# Design review: a helical minibinder on a SnoaL-like sheet

A phenylalanine stood out from the β-sheet of the target, a SnoaL-like domain-containing protein, and hydrophobic side chains from a 63-residue minibinder gathered around its ring. The structures described here were predicted, and every outcome was inferred from them without any measurement of binding.

Target sequence: MPATLSSAAPQTLKDYYRILESGIDSYQDGADLRPLLDDHLDFTGSLAGHLPDATDGFLGGVAGFIATVKQIEIIHDVHGTNSSAVLYTATMPGGPMTFAEFFTFDGGRIASLNLHYSGPEYIEKGGR

Starting binder sequence: MSDEEIRKEFIELIKENGFEVDENDPEFIKYLKLFVKFAENFEEDERIDLIKIVMLKYKSLKQ

In silico complex, binder last:
Amino acid sequence: MPATLSSAAPQTLKDYYRILESGIDSYQDGADLRPLLDDHLDFTGSLAGHLPDATDGFLGGVAGFIATVKQIEIIHDVHGTNSSAVLYTATMPGGPMTFAEFFTFDGGRIASLNLHYSGPEYIEKGGR
Amino acid sequence: MSDEEIRKEFIELIKENGFEVDENDPEFIKYLKLFVKFAENFEEDERIDLIKIVMLKYKSLKQ
């Protein structure tokens, strides 16, 4: 079984990673994920670059990841007052790959999200 | 503090925590900047774990 977030993790992140690992059939077009995000999410991704006001785009784009990921294992995490950083491995169709994800929060919602990974590796391993 | 001073200070901190560093690797510099960007959101003892996250991610690219 994959390791879970530490007990210090905010509930918002526990719900976030649970949703990412629960598969596309449970995703319901992001219904459960949207309340975890600020209305104007600031997103940076390795393939997408920096996208301000990205809530709708993120909800749509992450569906590809959710549809392809088989399992998420948290390797290390750290949580500050209004911020978190998480290192995890996702089992992709082509094998495991490592992601680093950095969060800030506003009112318990994810206000900014910065996701770092190898874009070429993601594509090679079947990411969408 | 200048970029060079920040780099030097964080490189020493990284080495003190047991990570190997190639100071001339442009990819290393990218991850150093990532650490600096997010470090202000964490307390000093939390930054040790942030260093670990950043450096383990960097090493995953180097194999």

That ring was the target's Phe102, which met helices 2 and 3 of the starting binder. Helix 3 ran across the sheet from target Val78 and His76 toward Leu87 and Thr98, while the loop between the helices lay near target Gly80. Each trial made one edit to the working design, meaning the best design up to that point.

## Helix 3 across the sheet

The first trial, I53F, changed an isoleucine in the middle of helix 3 that lay against target His76, Asp77, Ala85, Val86, Leu87 and Phe102. Predicted affinity was far lower. The variant could not be placed on the target with confidence, so its contacts were unknown. The isoleucine probably filled a shallow space in which a rigid, larger ring would hold the helix away from the sheet.

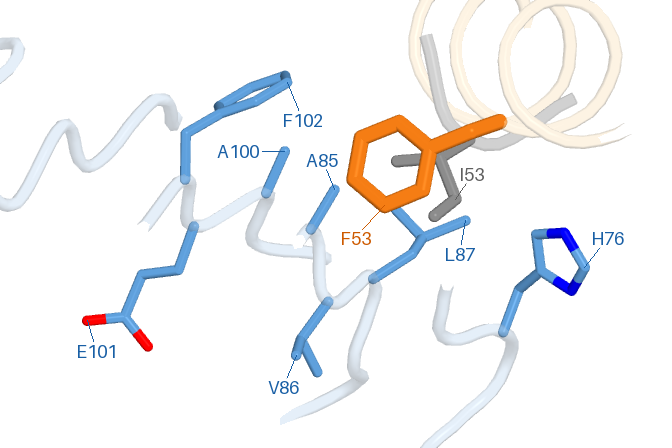
The I53F edit near target His76, Ala85, Leu87 and Phe102, with the old side chain in gray, the new one in orange and target residues in blue. These views use one predicted model apiece and draw its polar contacts as dashes; the description keeps to bonds found in a majority of the models.

One turn along the helix, L56E put a glutamate in place of a leucine that touched target Leu87. Predicted affinity was essentially unchanged, and the edit was not kept. Glu56 still rested against Leu87, perhaps using its methylene groups for the contact while its charge stayed in water.

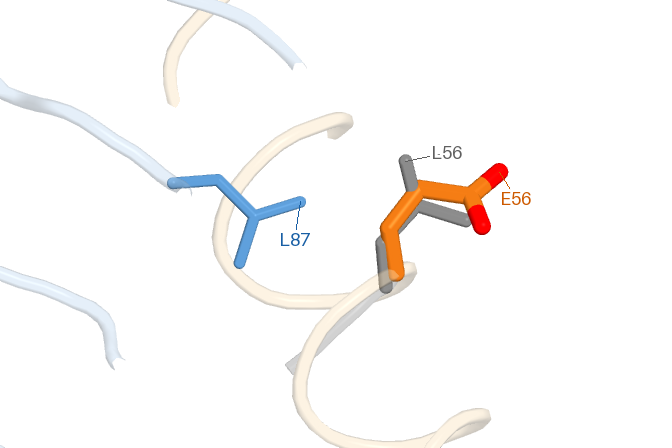
The L56E edit beside target Leu87.

I53V returned to the binder's Ile53 and its broad footprint on the strands, shortening the side chain by one carbon. The variant was about as good a predicted binder, and isoleucine stayed. Val53 reached target His76, Ala85, Leu87 and Phe102 but no longer Asp77 or Val86, and binder Asn41 stopped packing against target Ser83. Valine has the same β-branched shape, which may explain why this position tolerated a little trimming so much better than a ring.

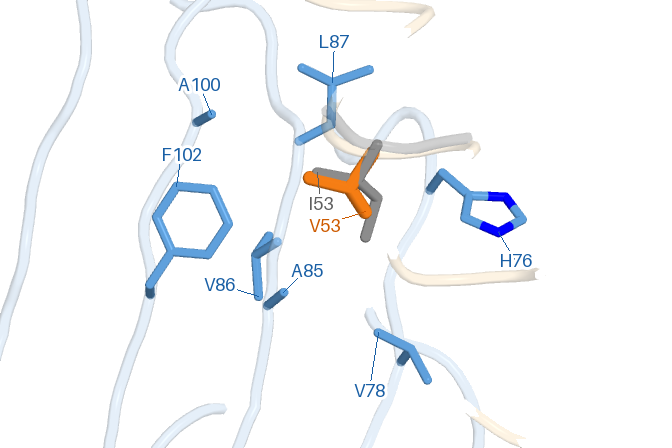
The I53V edit among target His76, Ala85, Val86, Leu87 and Phe102.

## Around target Val78 and Ser83

In the loop before helix 3, F42R replaced a phenylalanine that covered target Val78, His79, Gly80, Ser83 and Ser84. The modelled interface deteriorated severely, and no reliable bound arrangement emerged. Glycine and serine leave backbone accessible to a flat ring, whereas a flexible, charged arginine would probably have lost hydration there with little in return.

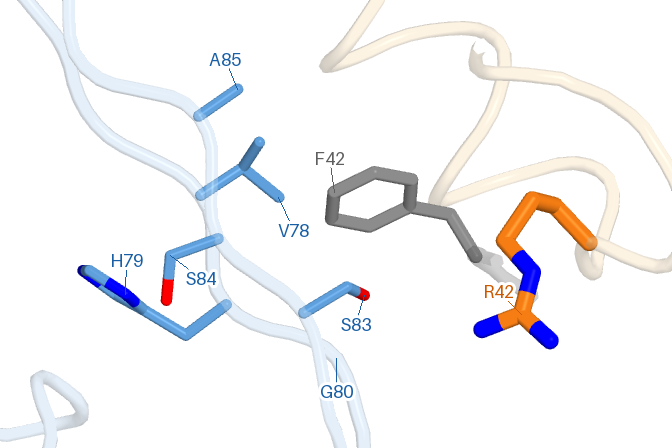
The F42R edit, overlaid on the working design's pose, with target Val78, His79, Gly80, Ser83 and Ser84.

E46Q removed the charge from a glutamate early in helix 3 that leaned on target Val78. It made no appreciable difference to predicted affinity and was set aside. Gln46 kept the Val78 contact and added a hydrogen bond to the backbone of target His79. Such a bond may largely replace one already made with water, leaving little net gain.

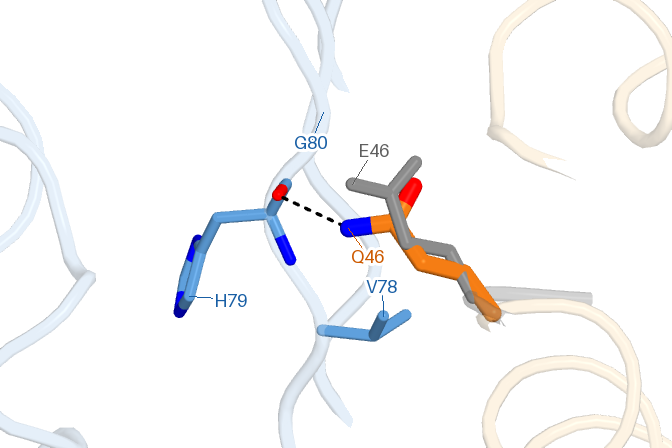
The E46Q edit next to target Val78, His79 and Gly80.

The next trial, L50W, enlarged a helix 3 leucine that sat against target Phe102. This variant was a far poorer predicted binder, with no trustworthy placement from which to read contacts. As with phenylalanine at position 53, excess bulk was the likely cause, since an indole needs much more room than a leucine side chain.

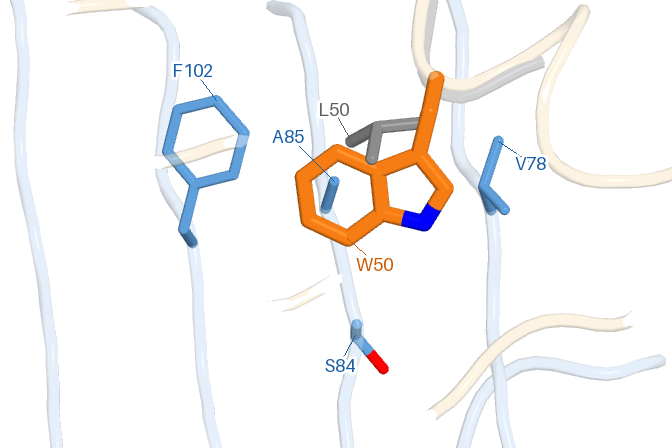
The L50W edit with target Val78, Ser84, Ala85 and Phe102.

At the end of helix 2, N41D altered an asparagine that touched target Ser83 and hydrogen-bonded to it through its own backbone. Predicted affinity was lower, so the starting sequence remained the working design. Asp41 still touched and hydrogen-bonded to Ser83, and it gained a backbone-to-backbone bond with target Thr81. These contacts did not explain the decline, although partly burying a carboxylate could have cost more than the bonds repaid.

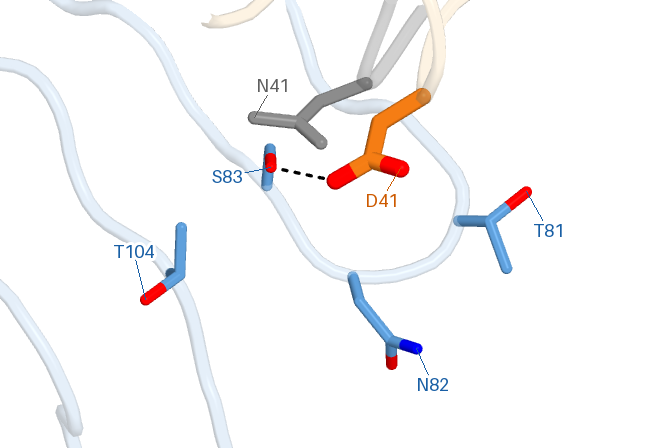
The N41D edit near target Thr81, Asn82, Ser83 and Thr104.

## The strands bearing target Leu87, Phe102 and His116

K57F exchanged a lysine late in helix 3, which stretched over target Leu87, Thr98, Phe99 and Ala100, for a phenylalanine. The modelled interface improved, and the edit entered the working design. Phe57 preserved those contacts and extended to target His116 and Tyr117, while binder Ile53 picked up target Val78. The lysine had probably served mainly as a hydrocarbon chain, and a ring could cover more of this patch without bringing a charge into it.

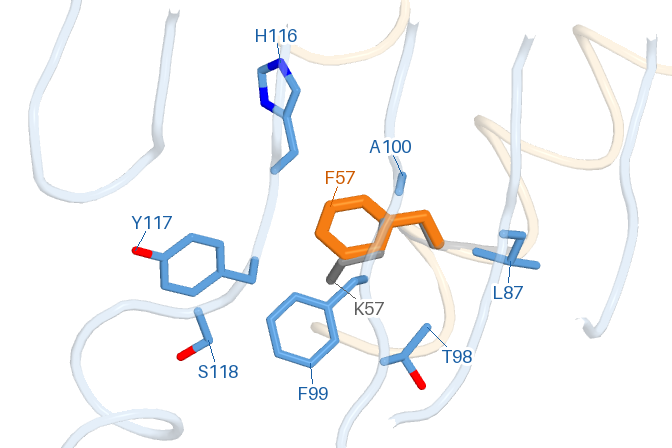
The K57F edit with target Leu87, Thr98, Phe99, Ala100, His116 and Tyr117.

On helix 2, F38I replaced a phenylalanine that contacted target Phe102 and Asn114. Predicted affinity was higher, and Ile38 was carried forward alongside Phe57. The isoleucine touched only Phe102, so the gain came despite a smaller footprint. A compact aliphatic group may have fitted the target's ring more comfortably, though the contacts alone did not establish that.

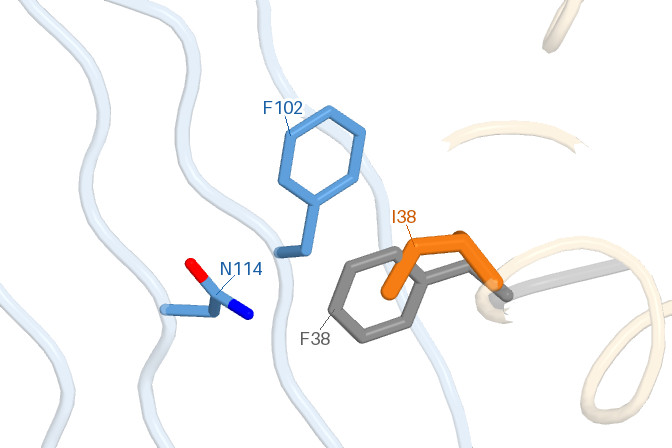
The F38I edit beside target Phe102 and Asn114.

L56E was then tried in this new background, where binder Leu56 still touched target Leu87. The modelled interface neither improved nor deteriorated, and leucine was retained. Glu56 again maintained the Leu87 contact. The same result beside either lysine or phenylalanine at position 57 suggested that position 56 was partly exposed and fairly undemanding.

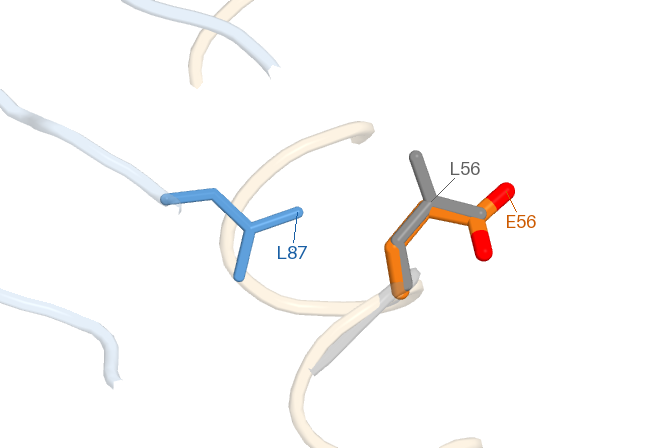
The L56E edit and target Leu87, in the design carrying K57F/F38I.

Y31M changed a helix 2 tyrosine that only grazed target His116. The result was a poorer predicted binder, and the edit was dropped. Met31 made no consistent contact with the target. So small a loss of contact hardly accounted for the outcome; the tyrosine may also have supported the binder's own helical packing.

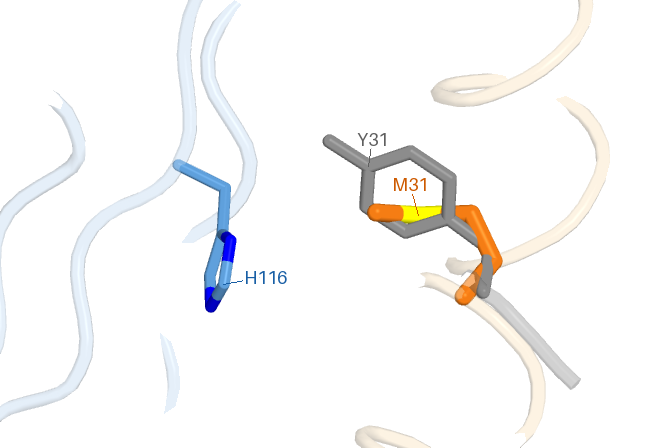
The Y31M edit near target His116.

With F57P, proline took the place of the binder ring that spanned target Leu87, Thr98, Phe99, Ala100, His116 and Tyr117. Predicted affinity was much lower, and the variant had no dependable position on the target. Proline lacks the amide hydrogen needed for regular helical bonding, so the edit probably distorted helix 3 as well as removing a broad contact surface. The trial could not separate those effects.

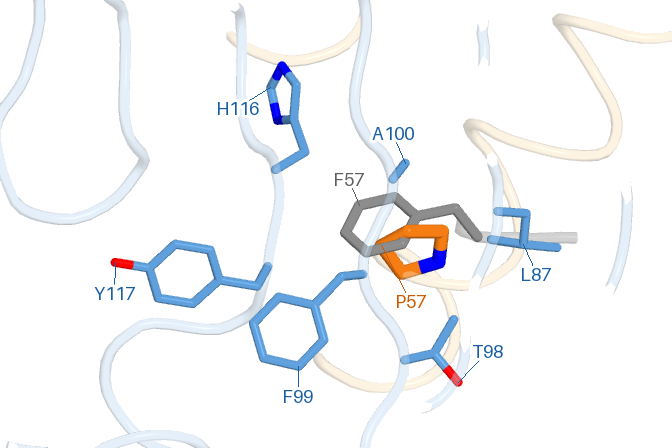
The F57P edit with target Leu87, Thr98, Ala100, His116 and Tyr117.

I38Y put an aromatic side chain back where binder Ile38 touched target Phe102. The modelled interface deteriorated, and isoleucine stayed. Tyr38 also touched Phe102, while nearby binder Asn41 traded its backbone hydrogen bond to target Ser83 for a side-chain bond and packing. Both phenylalanine and tyrosine had now fared worse than isoleucine, which suggested that an aromatic ring was an awkward shape for this position.

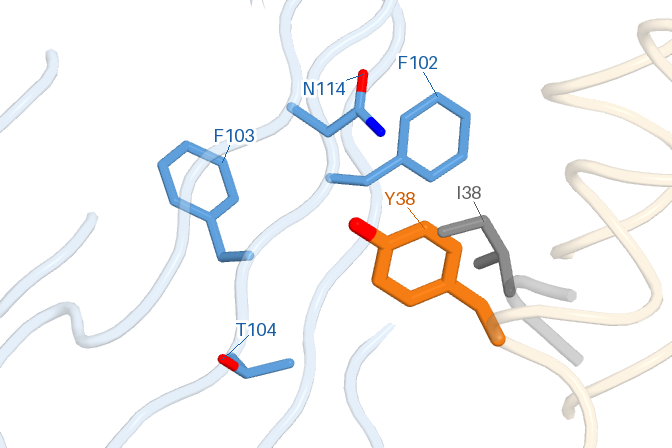
The I38Y edit among target Phe102, Phe103, Thr104 and Asn114.

V54A trimmed a helix 3 valine that also bordered target Phe102. The variant was a poorer predicted binder and was not adopted. Ala54 had no persistent target contact, and the surrounding packing shifted: binder Phe35 met Phe102 in place of Leu34, and binder Phe42 gained target Ala85 while losing Gly80. Removing the valine's methyl groups probably left a gap that this rearrangement filled imperfectly.

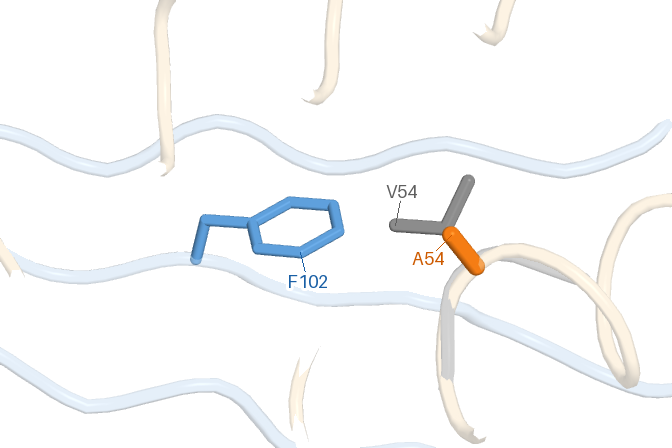
The V54A edit beside target Phe102.

## The target hairpin from His76 to Ser84

D49K reversed the charge of a helix 3 aspartate that hydrogen-bonded to target His76 and lay against both His76 and Val78. Predicted affinity stayed about level, and the working design kept aspartate. Lys49 touched both residues without the hydrogen bond. Elsewhere, binder Tyr31 gained a hydrogen bond to target His116, binder Leu50 moved from target Phe102 to Val78, and binder Asn41 exchanged its backbone bond to target Ser83 for packing. Either the His76 bond contributed little or these shifts made up for it.

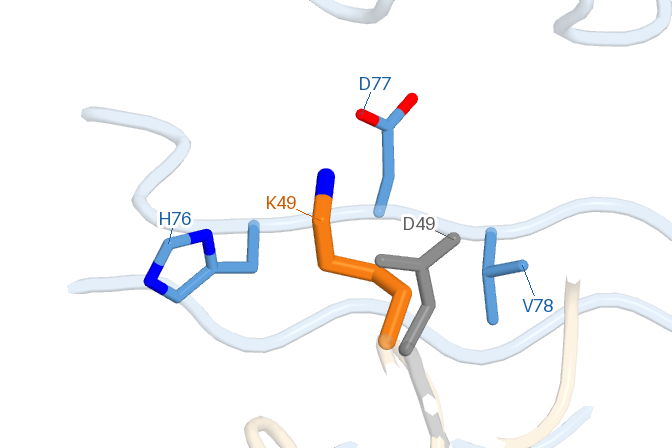
The D49K edit next to target His76, Asp77 and Val78.

F42T placed a threonine in the binder loop, where phenylalanine lay over target Val78, His79, Gly80, Ser83 and Ser84. It gave a far poorer predicted binder, whose placement was too uncertain to assign contacts, and phenylalanine stayed. A small polar residue had thus failed to replace the ring, as a long charged one had earlier. The simplest inference was that both lacked its broad, nonpolar face.

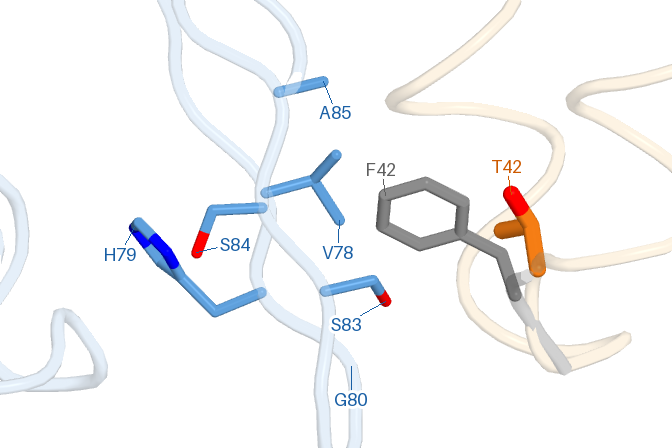
The F42T edit, overlaid on the working design's pose, with target Val78, His79, Gly80, Ser83 and Ser84.

## The interface as a whole

The best design overall was K57F/F38I, a far better predicted binder than the start, with a confidently modelled interface. Each edit had raised predicted affinity in its own trial.

Final binder sequence: MSDEEIRKEFIELIKENGFEVDENDPEFIKYLKLFVKIAENFEEDERIDLIKIVMLFYKSLKQ

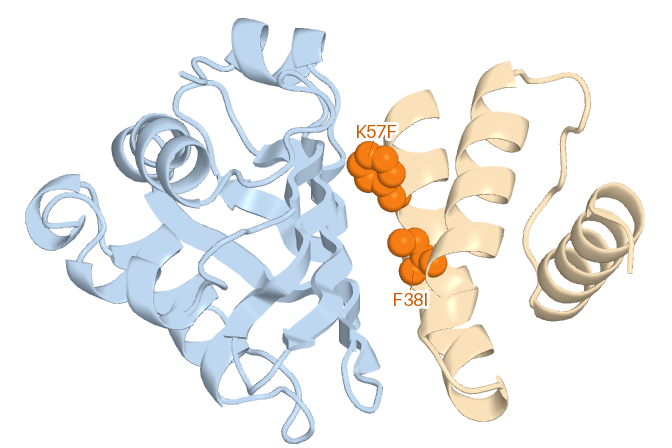
The final complex, with the target in pale blue, the binder in pale orange and the changed side chains, Ile38 and Phe57, as orange spheres.

The predictions favored a compact aliphatic center flanked by aromatic rings. Binder Ile38, Leu50, Ile53 and Val54 surrounded target Phe102, together with the untested Leu34. On one side, binder Phe42 covered the hairpin around target Gly80, and on the other, binder Phe57 reached from target Leu87 to Tyr117. Binder positions 46, 49 and 56 tolerated the polar or charged replacements tried, and added hydrogen bonds brought no predicted gain.

The predictions argued against aromatic bulk at binder positions 38, 50 and 53, alanine at 54, proline at 57, aspartate at 41 and methionine in place of Tyr31. Above all, they favored phenylalanine at both 42 and 57, with medium-sized, branched hydrophobic side chains against the target's Phe102.